The starting design is an 84-residue minibinder that lays a helix across one face of an acyltransferase from Tetragenococcus halophilus, while a strand and a loop run along the target's N-terminal edge. All the structures and binding effects described here are computed, not measured.

Target: MYIGKTRNSKVEVKVTLHNNSLVFFNDGCTFNKSSTFIASEGKDIVVGRDVMFSSGCWLRNSDVHMIYDENKRRINESSDIIIGDHVWVGQNSYILKGSCIGSGSIIGLGSVVAKNIETNSSNAGNPVKKIKDHIFWDRQSSHFFVEKDTKKIKYM

Starting binder: MLDYYYPSKPKIEDGEVPYVIVGPIKPLPKKKVKDITINEAVRILAEGKLSEKEEEEQLDALAFLQAERGIKILDEFYKKYGRN

Predicted starting complex, target first:
């Protein structure tokens, strides 16, 4: 596991690694409590810059058990999870194997992601569906919202 | 561009281990410390035969290799999907 510089004073995450897998967090990622990251079969979980993990996020790049077709071919191989920059991962979201999450996107609370997510999109549900394109989100709490400050928002 | 890291000591046995990472992180080494693979670095650490200083050096080498792997994967992702 690798974690870049974070603005959190304390990081508390559960990380499980099997089969020479990597969990990697680039700089500026923040973690609320109780998130779990499981990487297996030499596949990785790789996270870009400035990602916000809410509480209870669950990322797993493997089904753990093998599934075979009638020809005894395996059909559920592990696959990387890749998260771009400035992604908001909502509370109790599940991100499954092979998901690529575009920069600046939002994964809504309680979502199950098993597909690619477009950049700067808002997404939610099980299975996850796109709600809106061309969005931008800000780490500032809505409790401190001042209309004039909207001119200072930087696109990611 | 990685300025900081928290290296994790590899486990000999597969399983769930809670990690709590507390306090300031160590600066990433500016260049490759050893010419070895991630698998070789993990094996050397898992043997448990290193002095305290040797273990620290090996953890630094592993952190560099992990950062290199992670950045390579991100760079390929940005080429496909854009950074923004």

The binder's second helix sets I71, I73, L74 and F77 against a hydrophobic surface that includes target F24, V46 and I82, with binder R69 forming a salt bridge to target D44. Binder Y6, Y19 and I21 make backbone hydrogen bonds to the target. Each round is compared with the reference, meaning the best design so far.

## Round 1: D14E and E16D

D14E with E16D is predicted to diminish binding. Both loop residues stay acidic, but the longer E14 loses hold of target H18, and the shorter D16 trades a salt bridge with target K14 for a backbone hydrogen bond to that histidine. Binder Y19 also switches backbone partners, from target V13 to V15. Reach seems to matter even when charge is conserved.

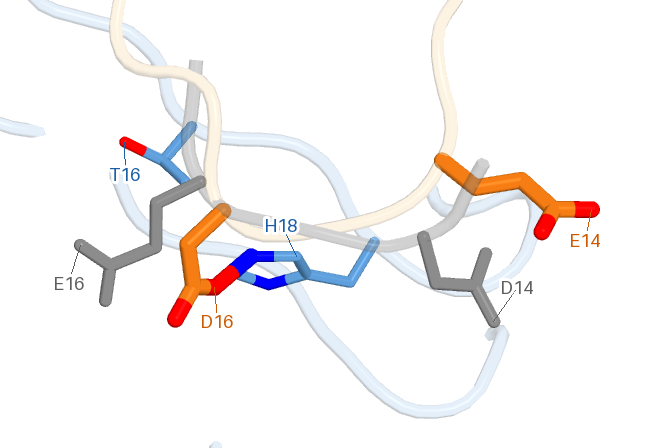
E16D and D14E near target T16 and H18, with the old binder overlaid on the new pose (old side chains gray, new orange, target blue). Only one of the repeated predictions is pictured each time, with dashes for its possible hydrogen bonds; the text goes by what most predictions agree on, which may be fewer bonds.

## Round 2: M1F and Q66L

Predicted binding is about the same after M1F and Q66L, so the reference stays. In helix 2, L66 keeps target L22 and adds target Y2, but the terminal F1 loses a backbone hydrogen bond to target R49. Binder Y19 and R69 also shed hydrogen bonds, so gains and losses may cancel.

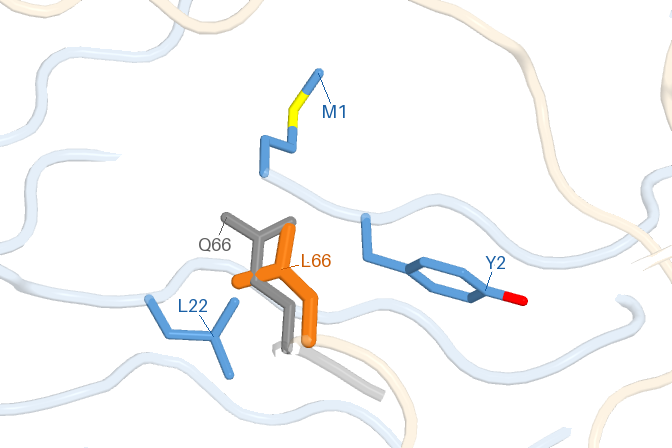
Q66L beside target M1, Y2 and L22.

## Round 3: G70T and Y78F

Together, G70T and Y78F are predicted to diminish binding sharply, leaving no reliable pose to inspect. In the reference, G70 lies just above target L22, F24 and V46, where threonine may not fit. Phenylalanine also lacks the hydroxyl with which Y78 can hydrogen-bond to target D85. Either helix change could be responsible.

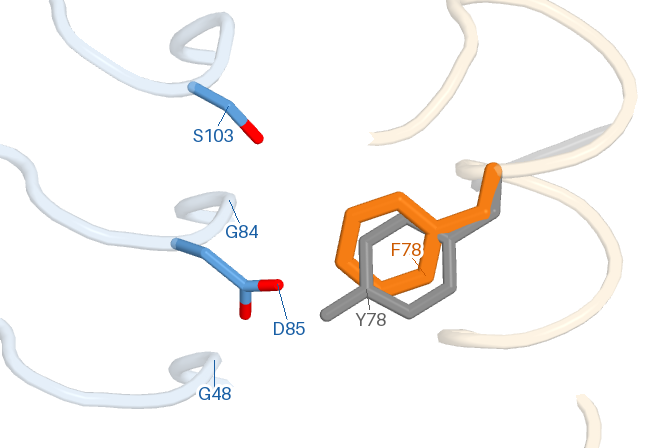
Y78F among target G48, G84, D85 and S103.

## Round 4: Y6F and N39Q

Y6F plus N39Q is predicted to boost binding, and both enter the reference. In the loop, F6 keeps its backbone bond to target I3 and now rests against target I3 and T6. Q39, in helix 1, still touches target N20 but loses the hydrogen bond. Added packing, also seen at binder Y19, I21 and Q66, may explain the gain, though neither change is isolated.

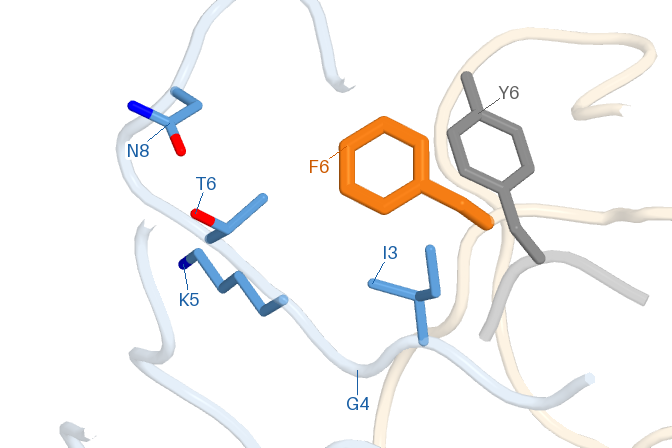
Y6F alongside target I3, G4, K5, T6 and N8.

## Round 5: Y5R and Y19F

The pair Y5R and Y19F is predicted to diminish binding. R5 gives up the contact with target Y2, and binder L2 and Y4 let go of it too. On the strand, F19 gains a backbone bond to target V15 but leaves target M1 and L17. Lost packing at either site is a plausible cause.

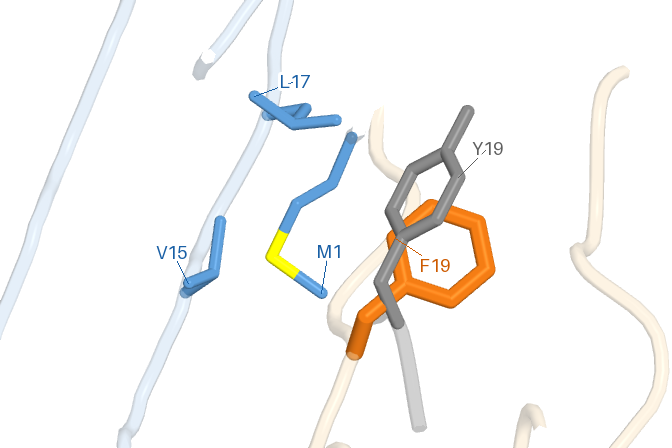
Y19F near target M1, V15 and L17.

## Round 6: I71L and I73M

I71L and I73M leave predicted binding essentially unchanged and are not kept. L71 still meets target F24, while M73 holds target D44 and V46 and swaps target I82 for D80. These helix positions appear to tolerate similar hydrophobic side chains.

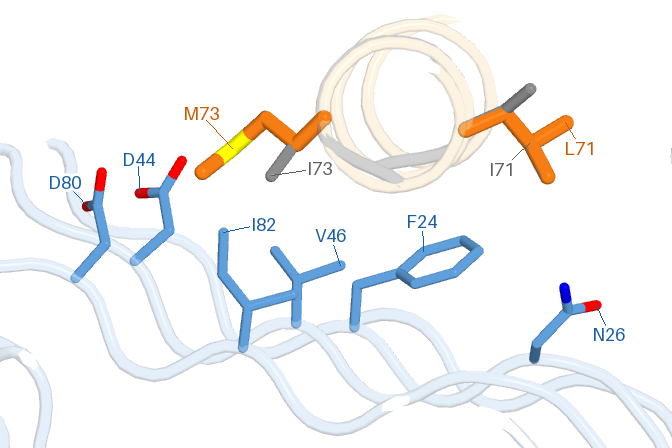
I73M and I71L facing target F24, D44, V46, D80 and I82.

## Round 7: L2T and Q66Y

Combining L2T with Q66Y is predicted to diminish binding greatly. The smaller, polar T2 loses leucine's contacts with target Y2 and F24. Y66 gains a hydrogen bond to target N20 but leaves target M1 and Y2. Binder Y4, Y5 and F6 lose interactions as well, suggesting a loosened N-terminal loop.

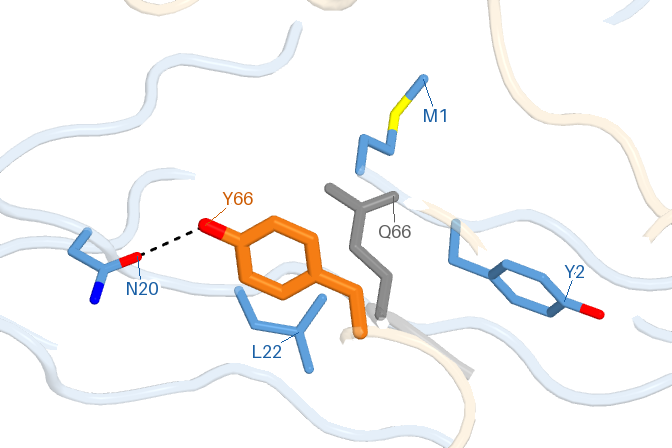
Q66Y with target M1, Y2, N20 and L22.

## Round 8: Y5E and N84G

With Y5E and N84G, binding is predicted to diminish. E5 no longer holds target Y2, and binder L2 and Y4 lose contacts, as in round 5. The C-terminal residue only grazes the target before and after, so the missing aromatic ring is the likelier cause.

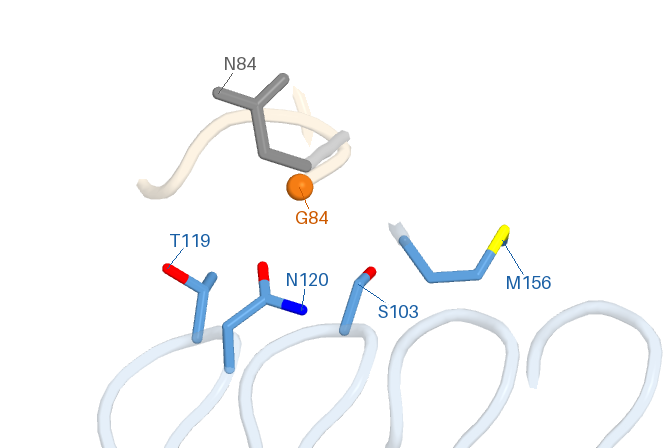
N84G near target S103, T119, N120 and M156.

## Round 9: L2K and R69E

L2K and R69E are predicted to diminish binding severely, and the binder cannot be placed with confidence. R69 had paired with target D44 and hydrogen-bonded to the backbone of target N20, whereas glutamate would probably repel that aspartate. K2 meanwhile puts a charge where leucine met aromatic rings.

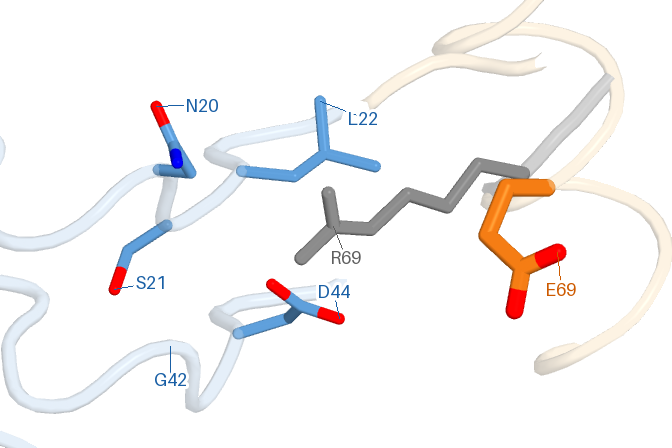
R69E beside target N20, L22, G42 and D44.

## Round 10: L2V and L74I

Binding is predicted to diminish steeply with L2V and L74I, and no dependable pose emerges. In the reference, L74 nestles among target F24, N26, V46, V47 and G48. Isoleucine branches closer to the backbone and may fit poorly there, while the shorter V2 may fall short of target Y2 and F24.

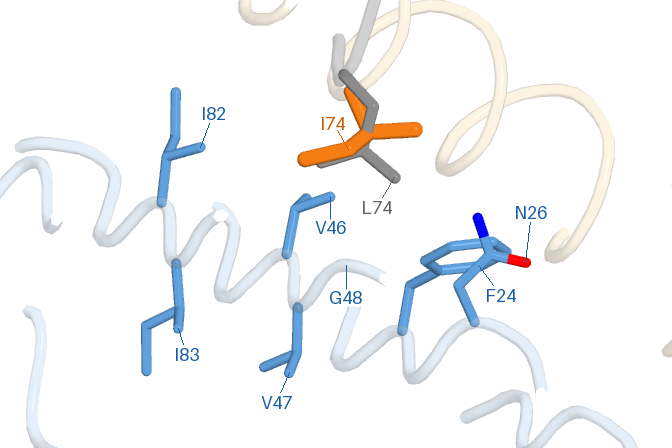
L74I among target F24, N26, V46, V47 and G48.

## Round 11: F6E and L74T

F6E together with L74T is predicted to diminish binding heavily. The pose is again uncertain, but threonine would probably underfill leucine's hydrophobic site, and glutamate removes the ring that lay against target I3 and T6.

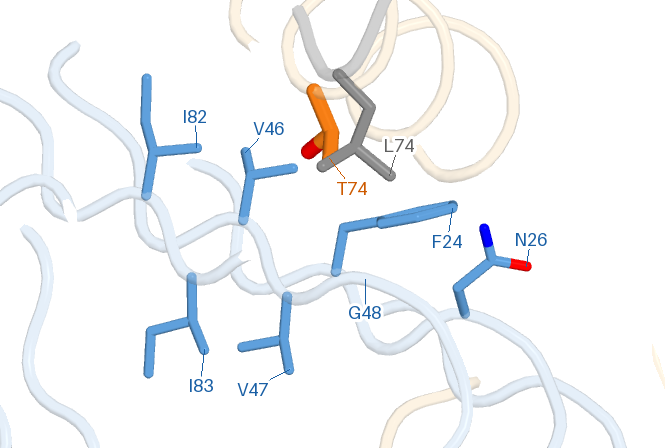
L74T overlaid on the earlier design's pose, near target F24, V46 and G48.

## Round 12: L2M and Y5E

Introducing L2M and Y5E is predicted to diminish binding. Neither new residue keeps a steady contact, the binder shifts, and F6 comes away from target I3. Both variants carrying Y5E fare worse, which supports a role for that tyrosine without isolating it.

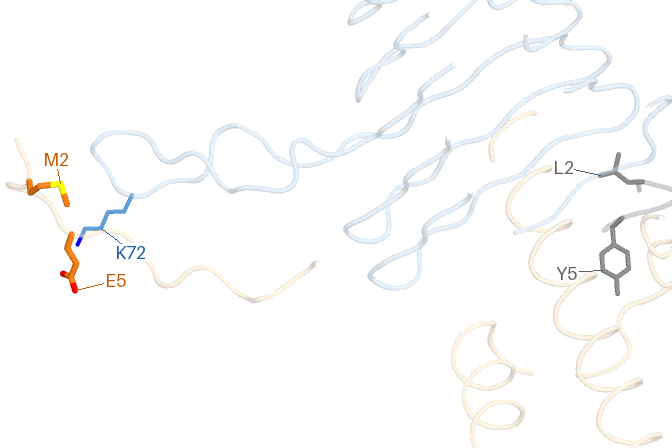
L2M and Y5E with target K72, the old binder overlaid on the new pose.

## Round 13: L2E and F6R

L2E paired with F6R is predicted to diminish binding. E2 leaves target Y2 and F24, R6 leaves target I3 and T6, and binder Y4, Y5 and S8 lose interactions too. Charged side chains seem poorly suited to these largely nonpolar contacts.

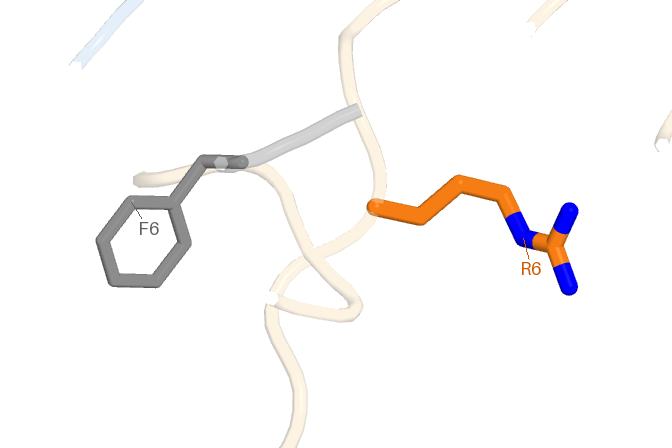
F6R with the old binder overlaid on the new pose and no target residue close enough to draw.

## Round 14: F6Y and N84H

F6Y and N84H are predicted to boost binding, giving a new reference. The restored Y6 keeps its backbone bond and lies along target I3, G4, K5 and T6, while H84 merely brushes target N120. The broader loop contact may help, but round 4 improved with the opposite swap, so neither ring is shown to be superior.

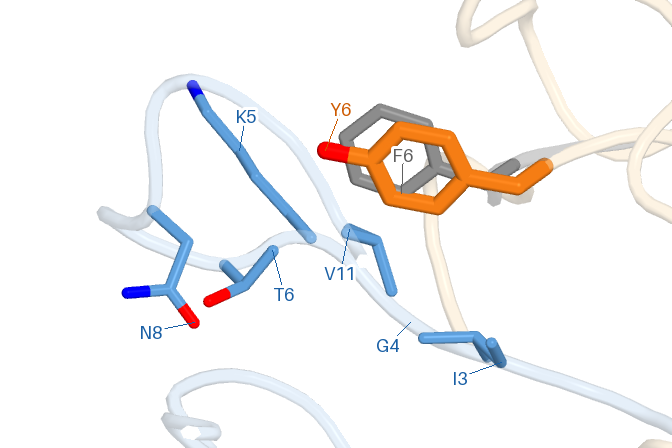
F6Y along target I3, G4, K5 and T6.

## Round 15: Q39P and I73Y

Q39P with I73Y is predicted to diminish binding markedly. P39 still touches target N20, though proline may disturb helix 1. The bulkier Y73 gains a hydrogen bond to target D44 but leaves target I82, and binder Y81 loses its bond to target N116. These contacts only partly explain so large a drop.

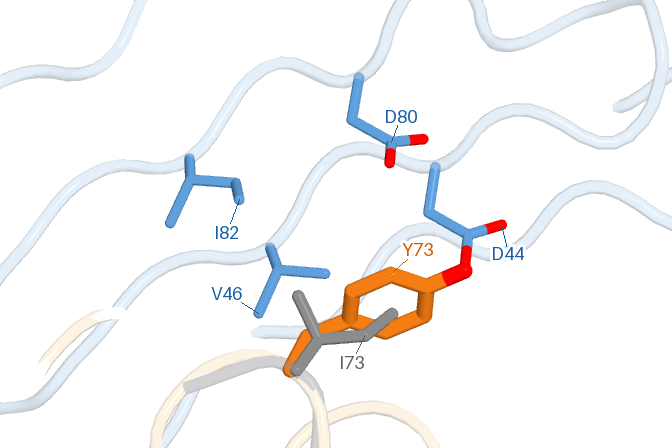
I73Y beside target D44, V46, D80 and I82.

## Round 16: L2G and F77Q

After L2G and F77Q, binding is predicted to diminish sharply. G2 has no side chain to offer target Y2 and F24, and binder Y5 and Y6 lose contacts. In helix 2, Q77 keeps target I82 and C100 but loses target G84, and its polar amide probably suits this patch less than a ring does.

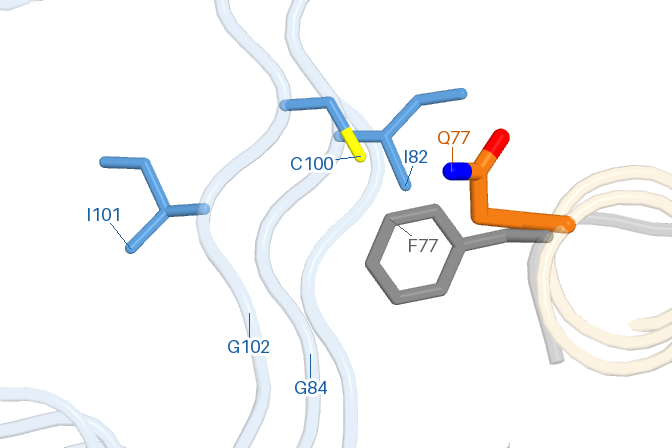
F77Q near target I82, G84 and C100.

## Round 17: D3K and A67F

The combination of D3K and A67F is predicted to boost binding and becomes the reference. Where D3 had no steady partner, K3 forms a salt bridge with target D27, although it also sits near the positive target R49. In helix 2, F67 extends alanine's contact with target Y2 to include target F24, as binder L2 releases both. Charge pairing, aromatic packing or both could supply the gain.

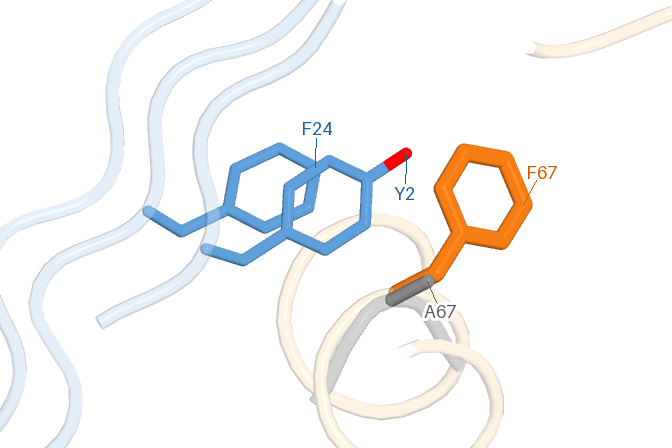
A67F next to target Y2 and F24.

## Round 18: Q66V and F67I

Q66V and F67I are predicted to diminish binding greatly. V66 retains target Y2 and L22, but I67 loses target F24, the pose shifts, and binder Y4 and Y5 lose contacts. Removing the ring may be to blame, and adjacent beta-branched residues may also destabilize the helix.

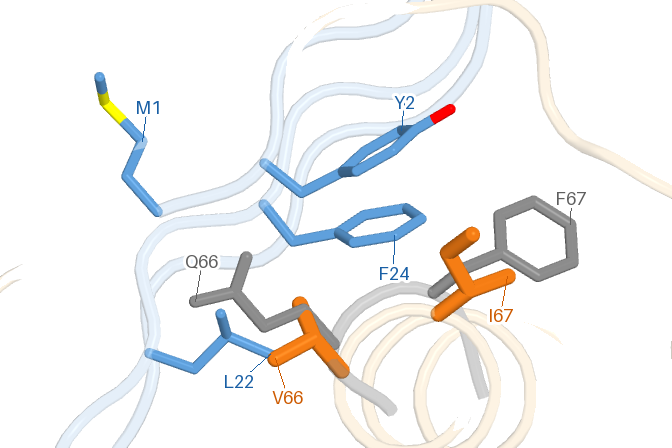
Q66V and F67I facing target M1, Y2, L22 and F24.

## The best design and what the target wants

The round 17 design is the best overall. It carries D3K, N39Q, A67F and N84H, has a confidently modelled interface, and is predicted to bind far better than the start.

Final binder: MLKYYYPSKPKIEDGEVPYVIVGPIKPLPKKKVKDITIQEAVRILAEGKLSEKEEEEQLDALAFLQFERGIKILDEFYKKYGRH

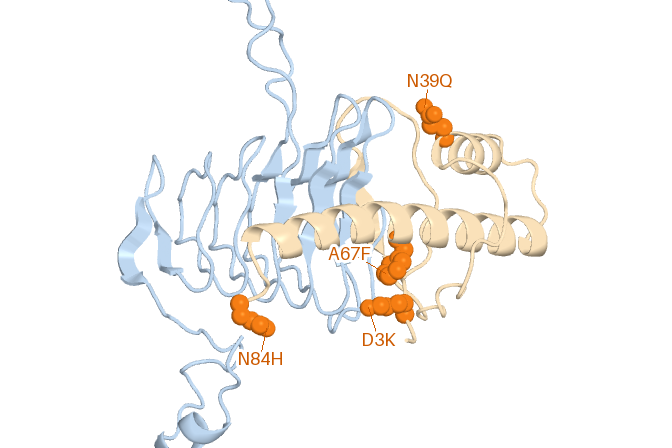
The final complex, with the target pale blue, the binder pale orange and side chains that differ from the start as orange spheres.

Since the changes came in pairs, preferences at single positions are inferences. The predictions favor a hydrophobic face on helix 2: a ring at 67 against target Y2 and F24, medium aliphatic residues at 71 and 73, leucine at 74 and phenylalanine at 77, probably with glycine left at 70. Around that face they favor partners for the target's acids, with binder K3 at target D27, binder R69 at target D44 and binder Y78 at target D85.

Along the target's N-terminal edge, they favor backbone pairing by the binder's strand and aromatic residues at binder positions 5 and 6. They argue against charges at 2, 5 and 6, an acid at 69, beta-branching at 67, 70 or 74, and proline at 39 combined with a bulky ring at 73.